The starting design was a 72-residue minibinder, modelled with its second and third helices and the loop before them lying against 4,4'-diaponeurosporenoate glycosyltransferase from Micrococcales.

Target sequence: MTAHLPRPLTHVHVIVPANDEEALLPRALGSIDDAVAELHRSRPGVHARVVLVLDACVDRSREVAARHRDVTVVEVDRRCVGAARAHGVVVATADVAEPDTDHHWLAGTDADCVVPPDWLVRQVMLADAGLDLVTGTVQPDDELDAESLNRWHALHQLRDGHPHVHGANLGVRLSAYLAAGGFEPLAVHEDVGLVERIRASGAACLASSSVHVRTSGRTQGRTPGGFADYLGALVAQGSLTG

Starting binder: NESIEELLQRGGRKIREAARRGDPNITDVLFDAKAELWEKAQSDDEDADESAEEYYAAARELLELVIRLLNQ

Co-folded model of the target and the binder:
């Protein structure tokens, strides 16, 4: 055992990739604003920043984003969520010196998600206790019909120790992120790959249902094999039996 | 007036009890225990640096307990 110096956070960076989310981005950014405000009230010594990465947007996402003065908005044309996430981290943390990376946290969510007001406070509390990675839970919103949502609950464990990895709800210490090589430029499974590498490094990891996010219940996705495709399969399953 | 060590022991008992019951949100018990430790560390006038070190060590011990229990 080595001596464990405390690693309290000084900075939280919210990283949000977006592709054509003009309809859902206002509620996503509003919920993030609320979480940042709650963090500021609870932990005024922790600075929070939000980086929104607009990846190949052709809708009004830029116009929506411009209404949020406290959000750093960057644009890329990668058509690749892993590349967009990685770029967001670089924008947020390029000037962070190596010794300070223990005191910076990355909180990832998606442009179609709603985070609870205590979303960041809960992650900071875990990080201050020494956690390097939290894999949170997600639940589709009520755009998904009740029967399909019931099937979701039968297949998904909303409990501590759950086995799920969702890019829409990952928190990671910057030092652990960098040691694992960060997000790879993958259109899908960029989140699974990162988490696997962090877990293999021996970092302190926790799967927690106390860090919970609501995601869009839509069934038409932008990414083949992504979350919306999975939800579409749940709906089709119900249609076949009904 | 509980010491940080006494709060740590009580927090540990609550976490273990929650795990035995199969509670789905043991992390919430950790948050409650950590908040009590923080409040105690903030109220200690004797040596702020020593109280902060005790707080972080206790919080880490509780987190490690949660991780161990979830991996059983």

The binder's P24 to T27 stretch hydrogen-bonded to target D160, S208 and S209. On helix 2, binder D28 formed a salt bridge with target R122, and binder F31 lay across target R122, M125 and L126. On helix 3, binder Y56 rested on target P6 and P8, while binder L63 covered target A129, G130 and L131. All structures and mutation effects here were computed rather than measured. In each round, a script mutated the best binder so far, called the template.

## Round 1: A35->E

With A35->E in the binder, the complex was predicted to form more readily. Neither side chain at this helix 2 position made a lasting contact with the target, although neighbouring binder K34 gained packing against target A129. The contacts offered no direct explanation for the benefit. The variant became the template.

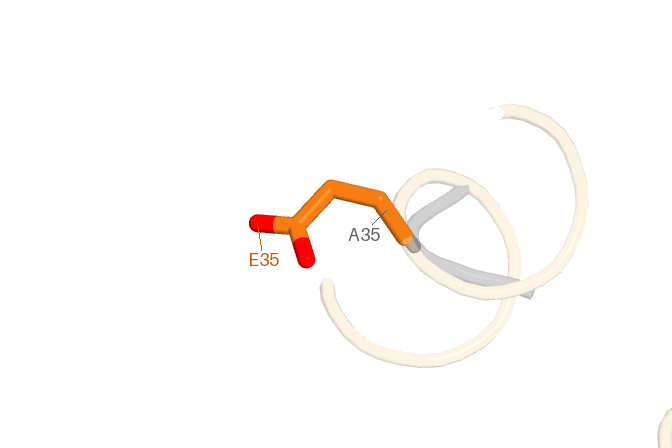
A35->E, with no target residue near enough to draw; close-ups show the old side chain in gray, the new one in orange and target residues in blue. The close-ups each come from a single predicted structure, whose polar contacts are dashed; the description keeps to bonds found in a majority of the models.

## Round 2: N25->H

N25->H was likely a wash. Histidine, like asparagine, can donate and accept hydrogen bonds, and it preserved this loop position's bond to target S209. The template kept N25.

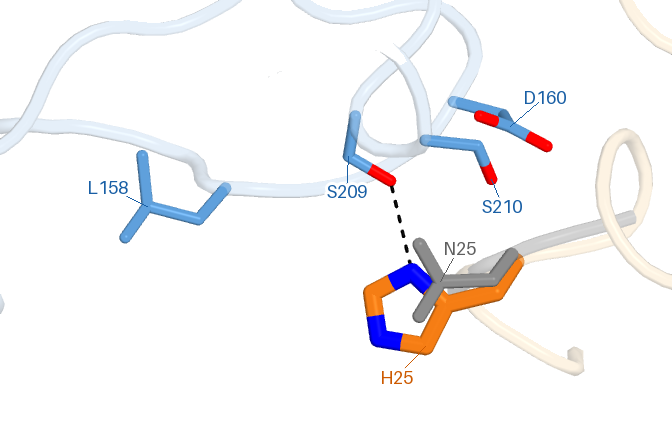
N25->H beside target L158, D160, S209 and S210.

## Round 3: L30->K + Y56->F

Owing to L30->K + Y56->F, the predicted complex weakened sharply, and the binder could no longer be placed reliably. Binder L30 had only grazed target L126, while Y56 had lain against target P6, P8 and D128. A new charge near a hydrophobic patch could have been costly, as could losing the tyrosine hydroxyl, but the two effects could not be separated. Both mutations were dropped.

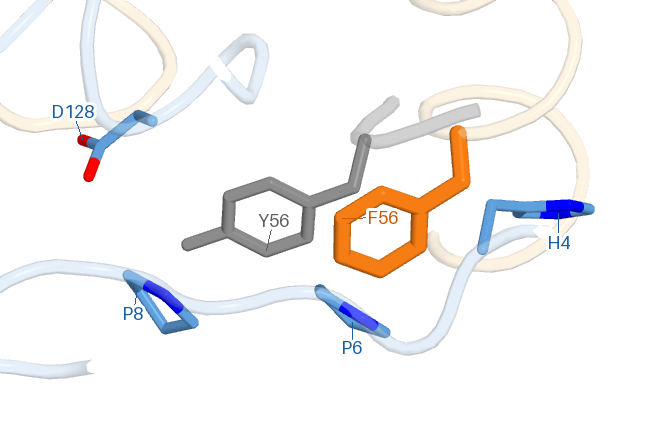
Y56->F laid onto the earlier pose, with target H4, P6, P8 and D128.

## Round 4: I26->K + D28->L

The I26->K + D28->L variant was expected to bind far less avidly than the template, and was discarded with its position unresolved. Binder I26 had reached target D160 through its backbone, which lysine could in principle also do. Binder D28, however, had used its carboxylate to pair with target R122 and hydrogen-bond to target S210. Leucine can do neither, making it a plausible culprit.

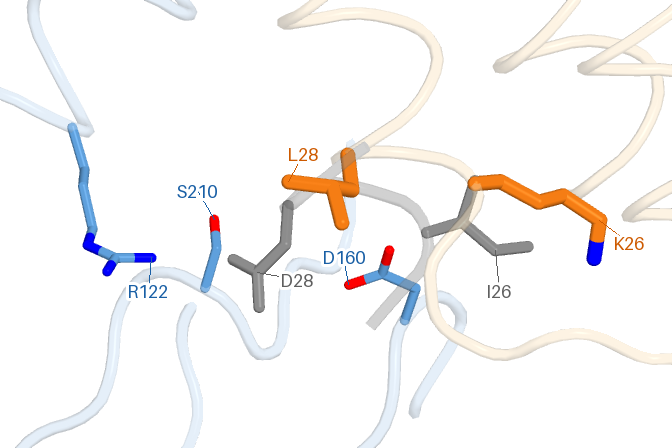
I26->K and D28->L near target R122, D160 and S210.

## Round 5: I26->N + A57->E

When the binder underwent I26->N + A57->E, the complex was predicted to form much less readily, with no dependable arrangement. Binder A57 had made no lasting target contact, and I26 had offered only its backbone bond to target D160, so the contacts explained little. These more polar side chains may have disturbed the binder's own packing. Neither was kept.

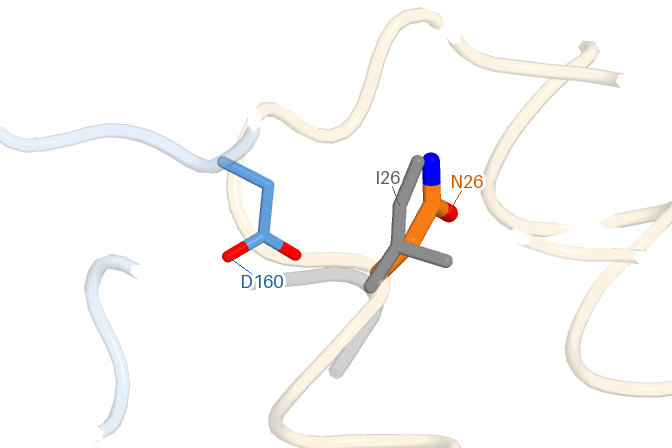
I26->N next to target D160.

## Round 6: L63->K

L63->K was likely a major setback, leaving no credible model of the complex. The leucine had projected from helix 3 onto target A129, G130 and L131. That nonpolar patch offers no acidic partner for lysine, so the cost of burying a charge was a reasonable explanation. L63 stayed.

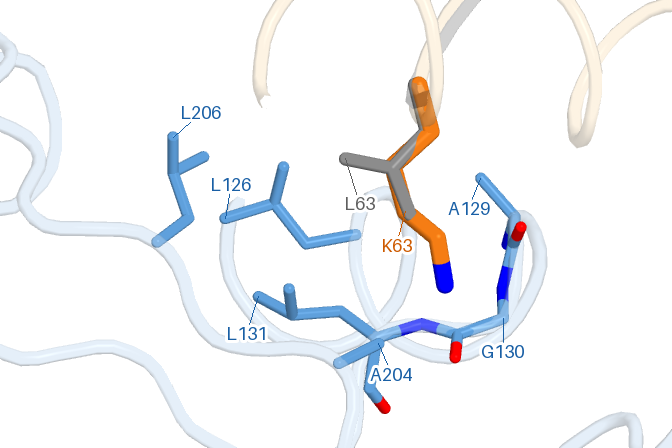
L63->K laid onto the earlier pose, among target L126, A129, G130, L131, A204 and L206.

## Round 7: I67->V

As a result of I67->V, the modelled complex weakened. The isoleucine on helix 3 had brushed target L131, A204, C205 and L206, whereas valine, one carbon smaller, reached only C205 and L206. Even light contact with this hydrophobic surface appeared to matter, and the template retained I67.

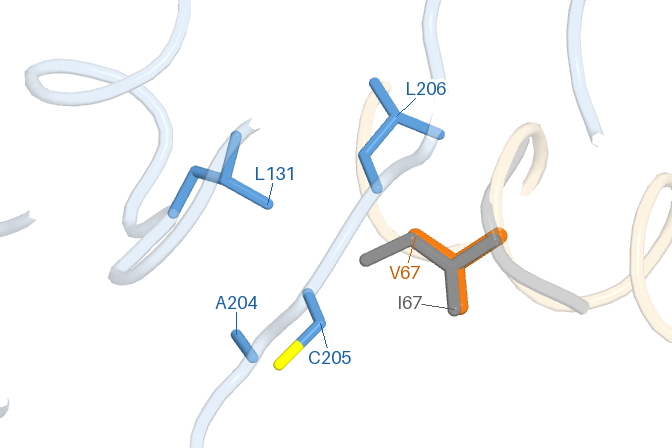
I67->V facing target L131, A204, C205 and L206.

## Round 8: Y56->I + R60->N

The Y56->I + R60->N variant was predicted to bind much less avidly than the template. Binder I56 still touched target P6 but lost the tyrosine's contacts with target P8 and D128. Binder R60 had leaned on target H4, while N60 merely skimmed target H4 and A129.

Farther away, binder T27 and D28 lost hydrogen bonds to target S208 and S210, respectively, suggesting that the shorter helix 3 side chains let the whole binder shift. The pair was rejected.

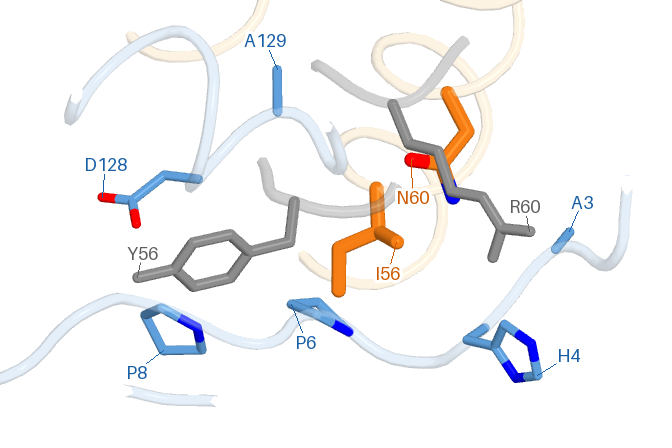
Y56->I and R60->N with target H4, P6, P8, D128 and A129.

## Round 9: A57->M + L63->F + I67->M

With A57->M + L63->F + I67->M, the complex was expected to form far less readily. Binder F63 kept target A129 and L131, lost G130 and extended to A204 and L206. Binder M67 also pressed on target L206, while M57 made no lasting contact.

The added contacts did not make a better design. Perhaps the extra bulk kept helix 3 from seating closely, though no single mutation could be blamed. The template was unchanged.

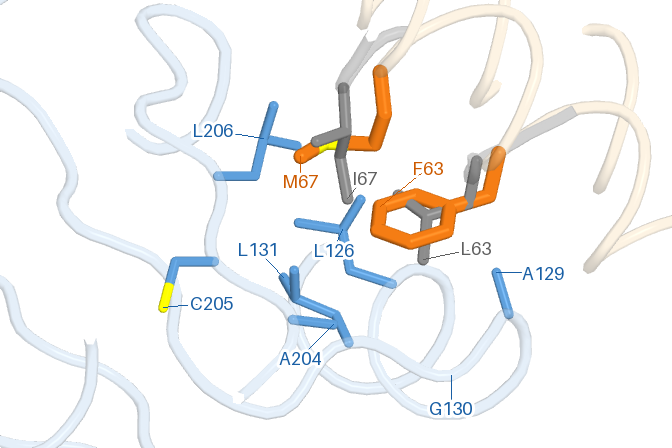
L63->F and I67->M against target A129, G130, L131, A204 and L206.

## Round 10: N25->R + F31->E + I67->M

N25->R + F31->E + I67->M was likely a severe setback, and yielded no trustworthy placement. Binder N25 had hydrogen-bonded to target S209, and I67 had lightly touched the patch around target L206. The F31 ring had covered target R122, M125 and L126. Glutamate might pair with the arginine, but would be a poor partner for methionine and leucine. That made F31->E a suspect, without clearing the others, and all were dropped.

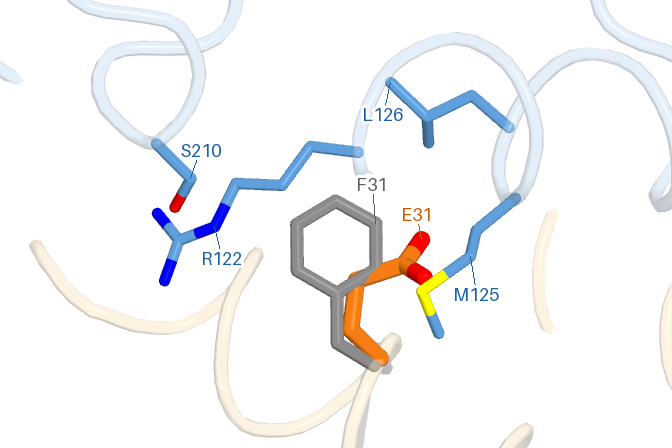
F31->E laid onto the earlier pose, with target R122, M125, L126 and S210.

## Round 11: L63->I

Owing to L63->I, the computed complex weakened. Isoleucine held on to target A129 and L131 but lost G130, and binder K34 slipped off target A129. Because isoleucine matches leucine in size and branches closer to the backbone, the site seemed to select for shape as well as hydrophobicity. Leucine remained.

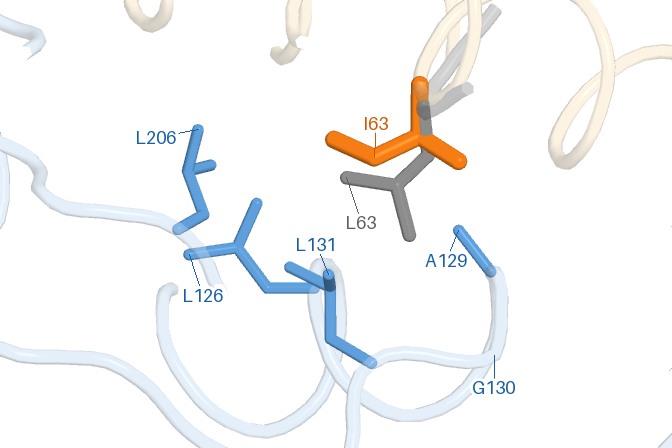
L63->I among target L126, A129, G130, L131 and L206.

## Round 12: I26->L + Y55->S

The I26->L + Y55->S variant was predicted to bind about as well as the template. Binder L26 preserved the backbone bond to target D160, and S55 gave up only a glancing contact with target R43. Elsewhere, binder E35 gained a salt bridge to target R43, while binder P24 lost its bond to target S209. These changes may have been minor or may have cancelled out. The template stood.

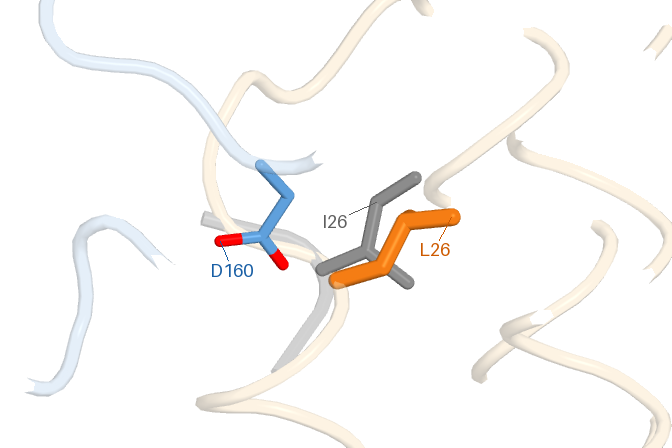
I26->L next to target D160.

## Round 13: P24->Q + Y56->L + R60->N

When the binder underwent P24->Q + Y56->L + R60->N, the complex was predicted to form far less readily. Binder Q24 kept the proline's contacts with target R159, D160 and S209, though it may have loosened the loop. Binder N60 traded packing on target H4 for a hydrogen bond to the backbone of target A129.

Binder L56, like I56 earlier, touched only target P6, again suggesting that an aliphatic side chain could not cover the same ground as tyrosine. Nothing was carried forward.

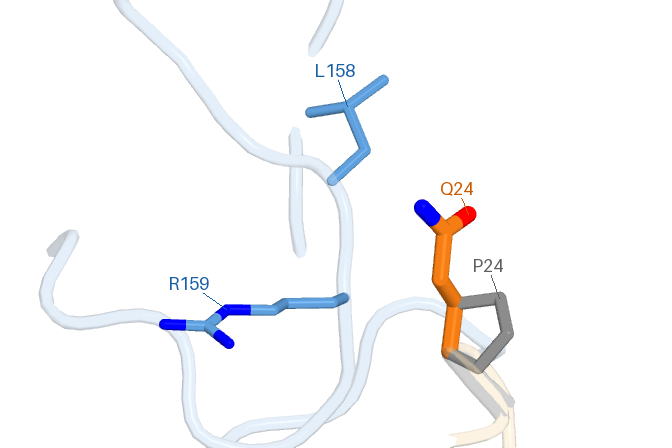
P24->Q beside target L158 and R159.

## Round 14: D23->T + D28->L + L70->K

D23->T + D28->L + L70->K was likely a large setback, with the binder's position left uncertain. Binder D23 had only brushed target R159, and L70 had rested against target D160. As in round 4, leucine at binder position 28 removed the partner for target R122. The repeat pointed toward that position, although both rounds included other mutations. The set was discarded.

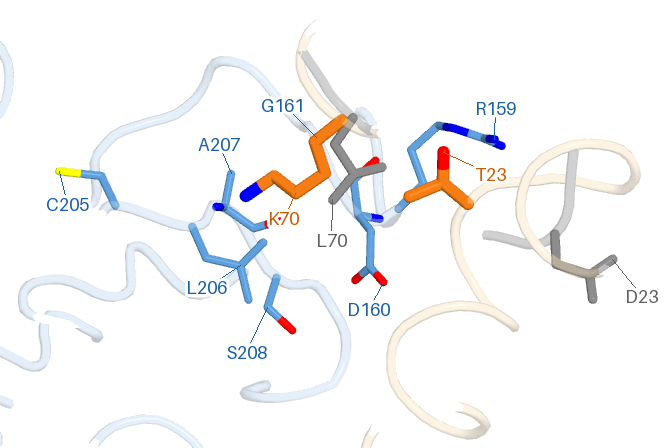
D23->T and L70->K laid onto the earlier pose, with target R159, D160, G161 and C205 to S208.

## Round 15: R60->N

After R60->N, the modelled complex held together about as before. The binder again exchanged packing on target H4 for a hydrogen bond to the backbone of target A129, apparently an even trade. The template kept R60.

This single mutation helped interpret earlier rounds. It left Y56->I as the probable source of the loss in round 8, and cast suspicion on Y56->L in round 13, although P24->Q could have contributed there.

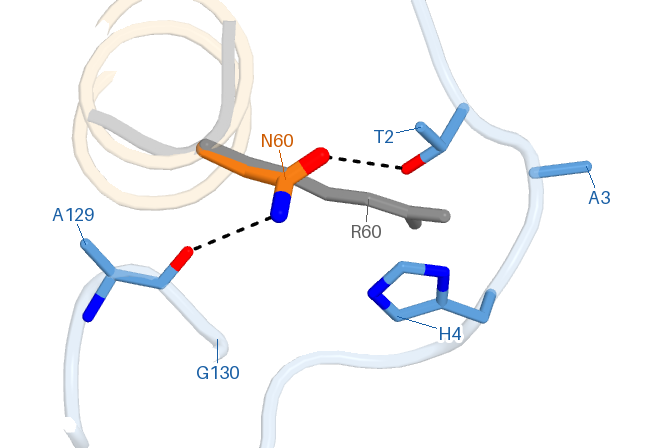
R60->N near target T2, A3, H4, A129 and G130.

## Round 16: D28->P

The D28->P variant was expected to bind far less avidly than the template, and no convincing complex emerged. Proline cannot reproduce the aspartate's salt bridge to target R122 or its side-chain hydrogen bond to target S210. It might also distort the start of helix 2, but loss of the carboxylate would fit both this result and the leucine variants. D28 stayed.

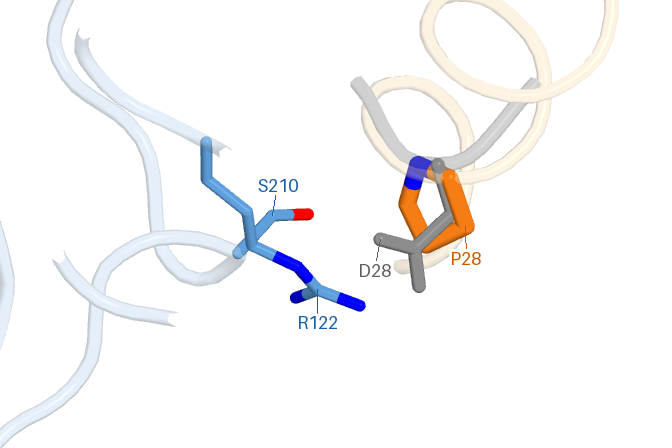
D28->P laid onto the earlier pose, with target R122 and S210.

## Round 17: N25->H + W38->Y + A59->S

With N25->H + W38->Y + A59->S, the complex was predicted to form more readily. Binder H25 kept the bond to target S209, and S59 sat against target A129 as alanine had. The clearest difference was on helix 2, where W38 had hardly reached target R43 and Y38 now packed against it. That arginine also formed a salt bridge with binder E35 and was no longer close to the positive charge of binder K34.

A better setting for target R43 was a plausible reason for the gain, though W38->Y was not tested alone. All three mutations entered the template.

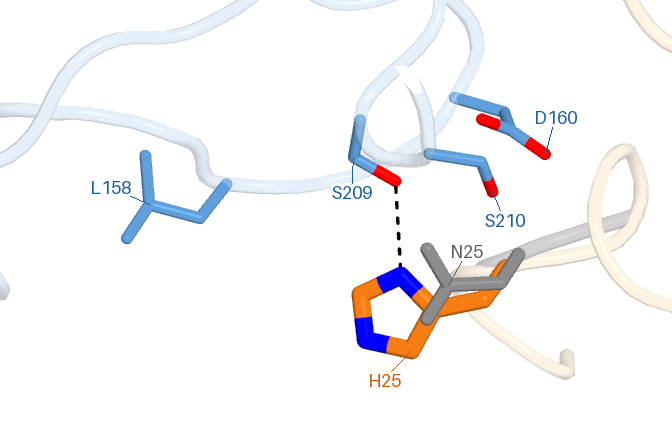
N25->H with target L158, D160, S209 and S210.

## Round 18: H25->N + K34->Q

H25->N + K34->Q was likely an improvement, and the variant became the template. The restored N25 maintained the hydrogen bond to target S209. Binder Q34 still lay against target M125, but lost the lysine's hydrogen bond to that residue's backbone and its contact with target A129. Binder S59 also lost its packing on A129.

These contacts did not explain the gain. The even result of round 2 hinted that K34->Q mattered more, perhaps because a neutral side chain better suits a surface bearing target R43 and R122, but that mutation was not isolated.

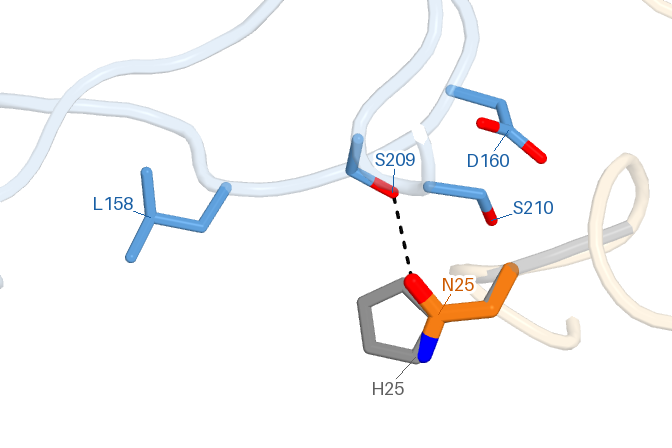
H25->N beside target L158, D160, S209 and S210.

## The final design

The best design came from round 18. It differed from the start by K34->Q + A35->E + W38->Y + A59->S, and was predicted to bind far better, with a confidently modelled interface.

Final binder: NESIEELLQRGGRKIREAARRGDPNITDVLFDAQEELYEKAQSDDEDADESAEEYYAASRELLELVIRLLNQ

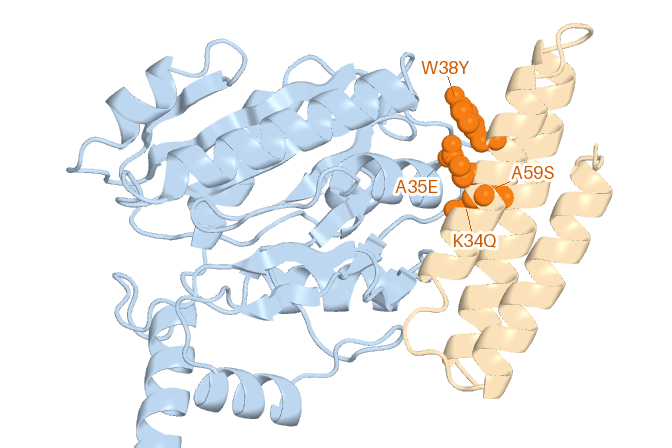
The final complex, with the target in pale blue, the binder in pale orange and side chains that differ from the start as orange spheres.

## What this target wants

The predictions favored a polar anchor at binder positions 24 to 28, with backbone and side-chain hydrogen bonds to target D160 and S208 to S210, and an aspartate at 28 to meet target R122. Binder position 25 accepted asparagine or histidine. At 26, a variant with leucine held up, while those with lysine or asparagine fared badly, always alongside other mutations.

They also favored closely fitted packing. That meant leucine at binder 63 over target A129 to L131, isoleucine rather than valine at binder 67, and probably tyrosine at binder 56 across target P6, P8 and D128. Phenylalanine at binder 31 appeared to suit target M125 and L126, though it was never changed alone. Near target R43, the preferred binder combined a neutral glutamine at 34, an acidic glutamate at 35 and a tyrosine at 38.

The changes to avoid, by these predictions, were removing the binder's carboxylate at 28, shrinking the side chain at 56 or 67, and introducing a positive charge, different branching or possibly extra bulk at 63.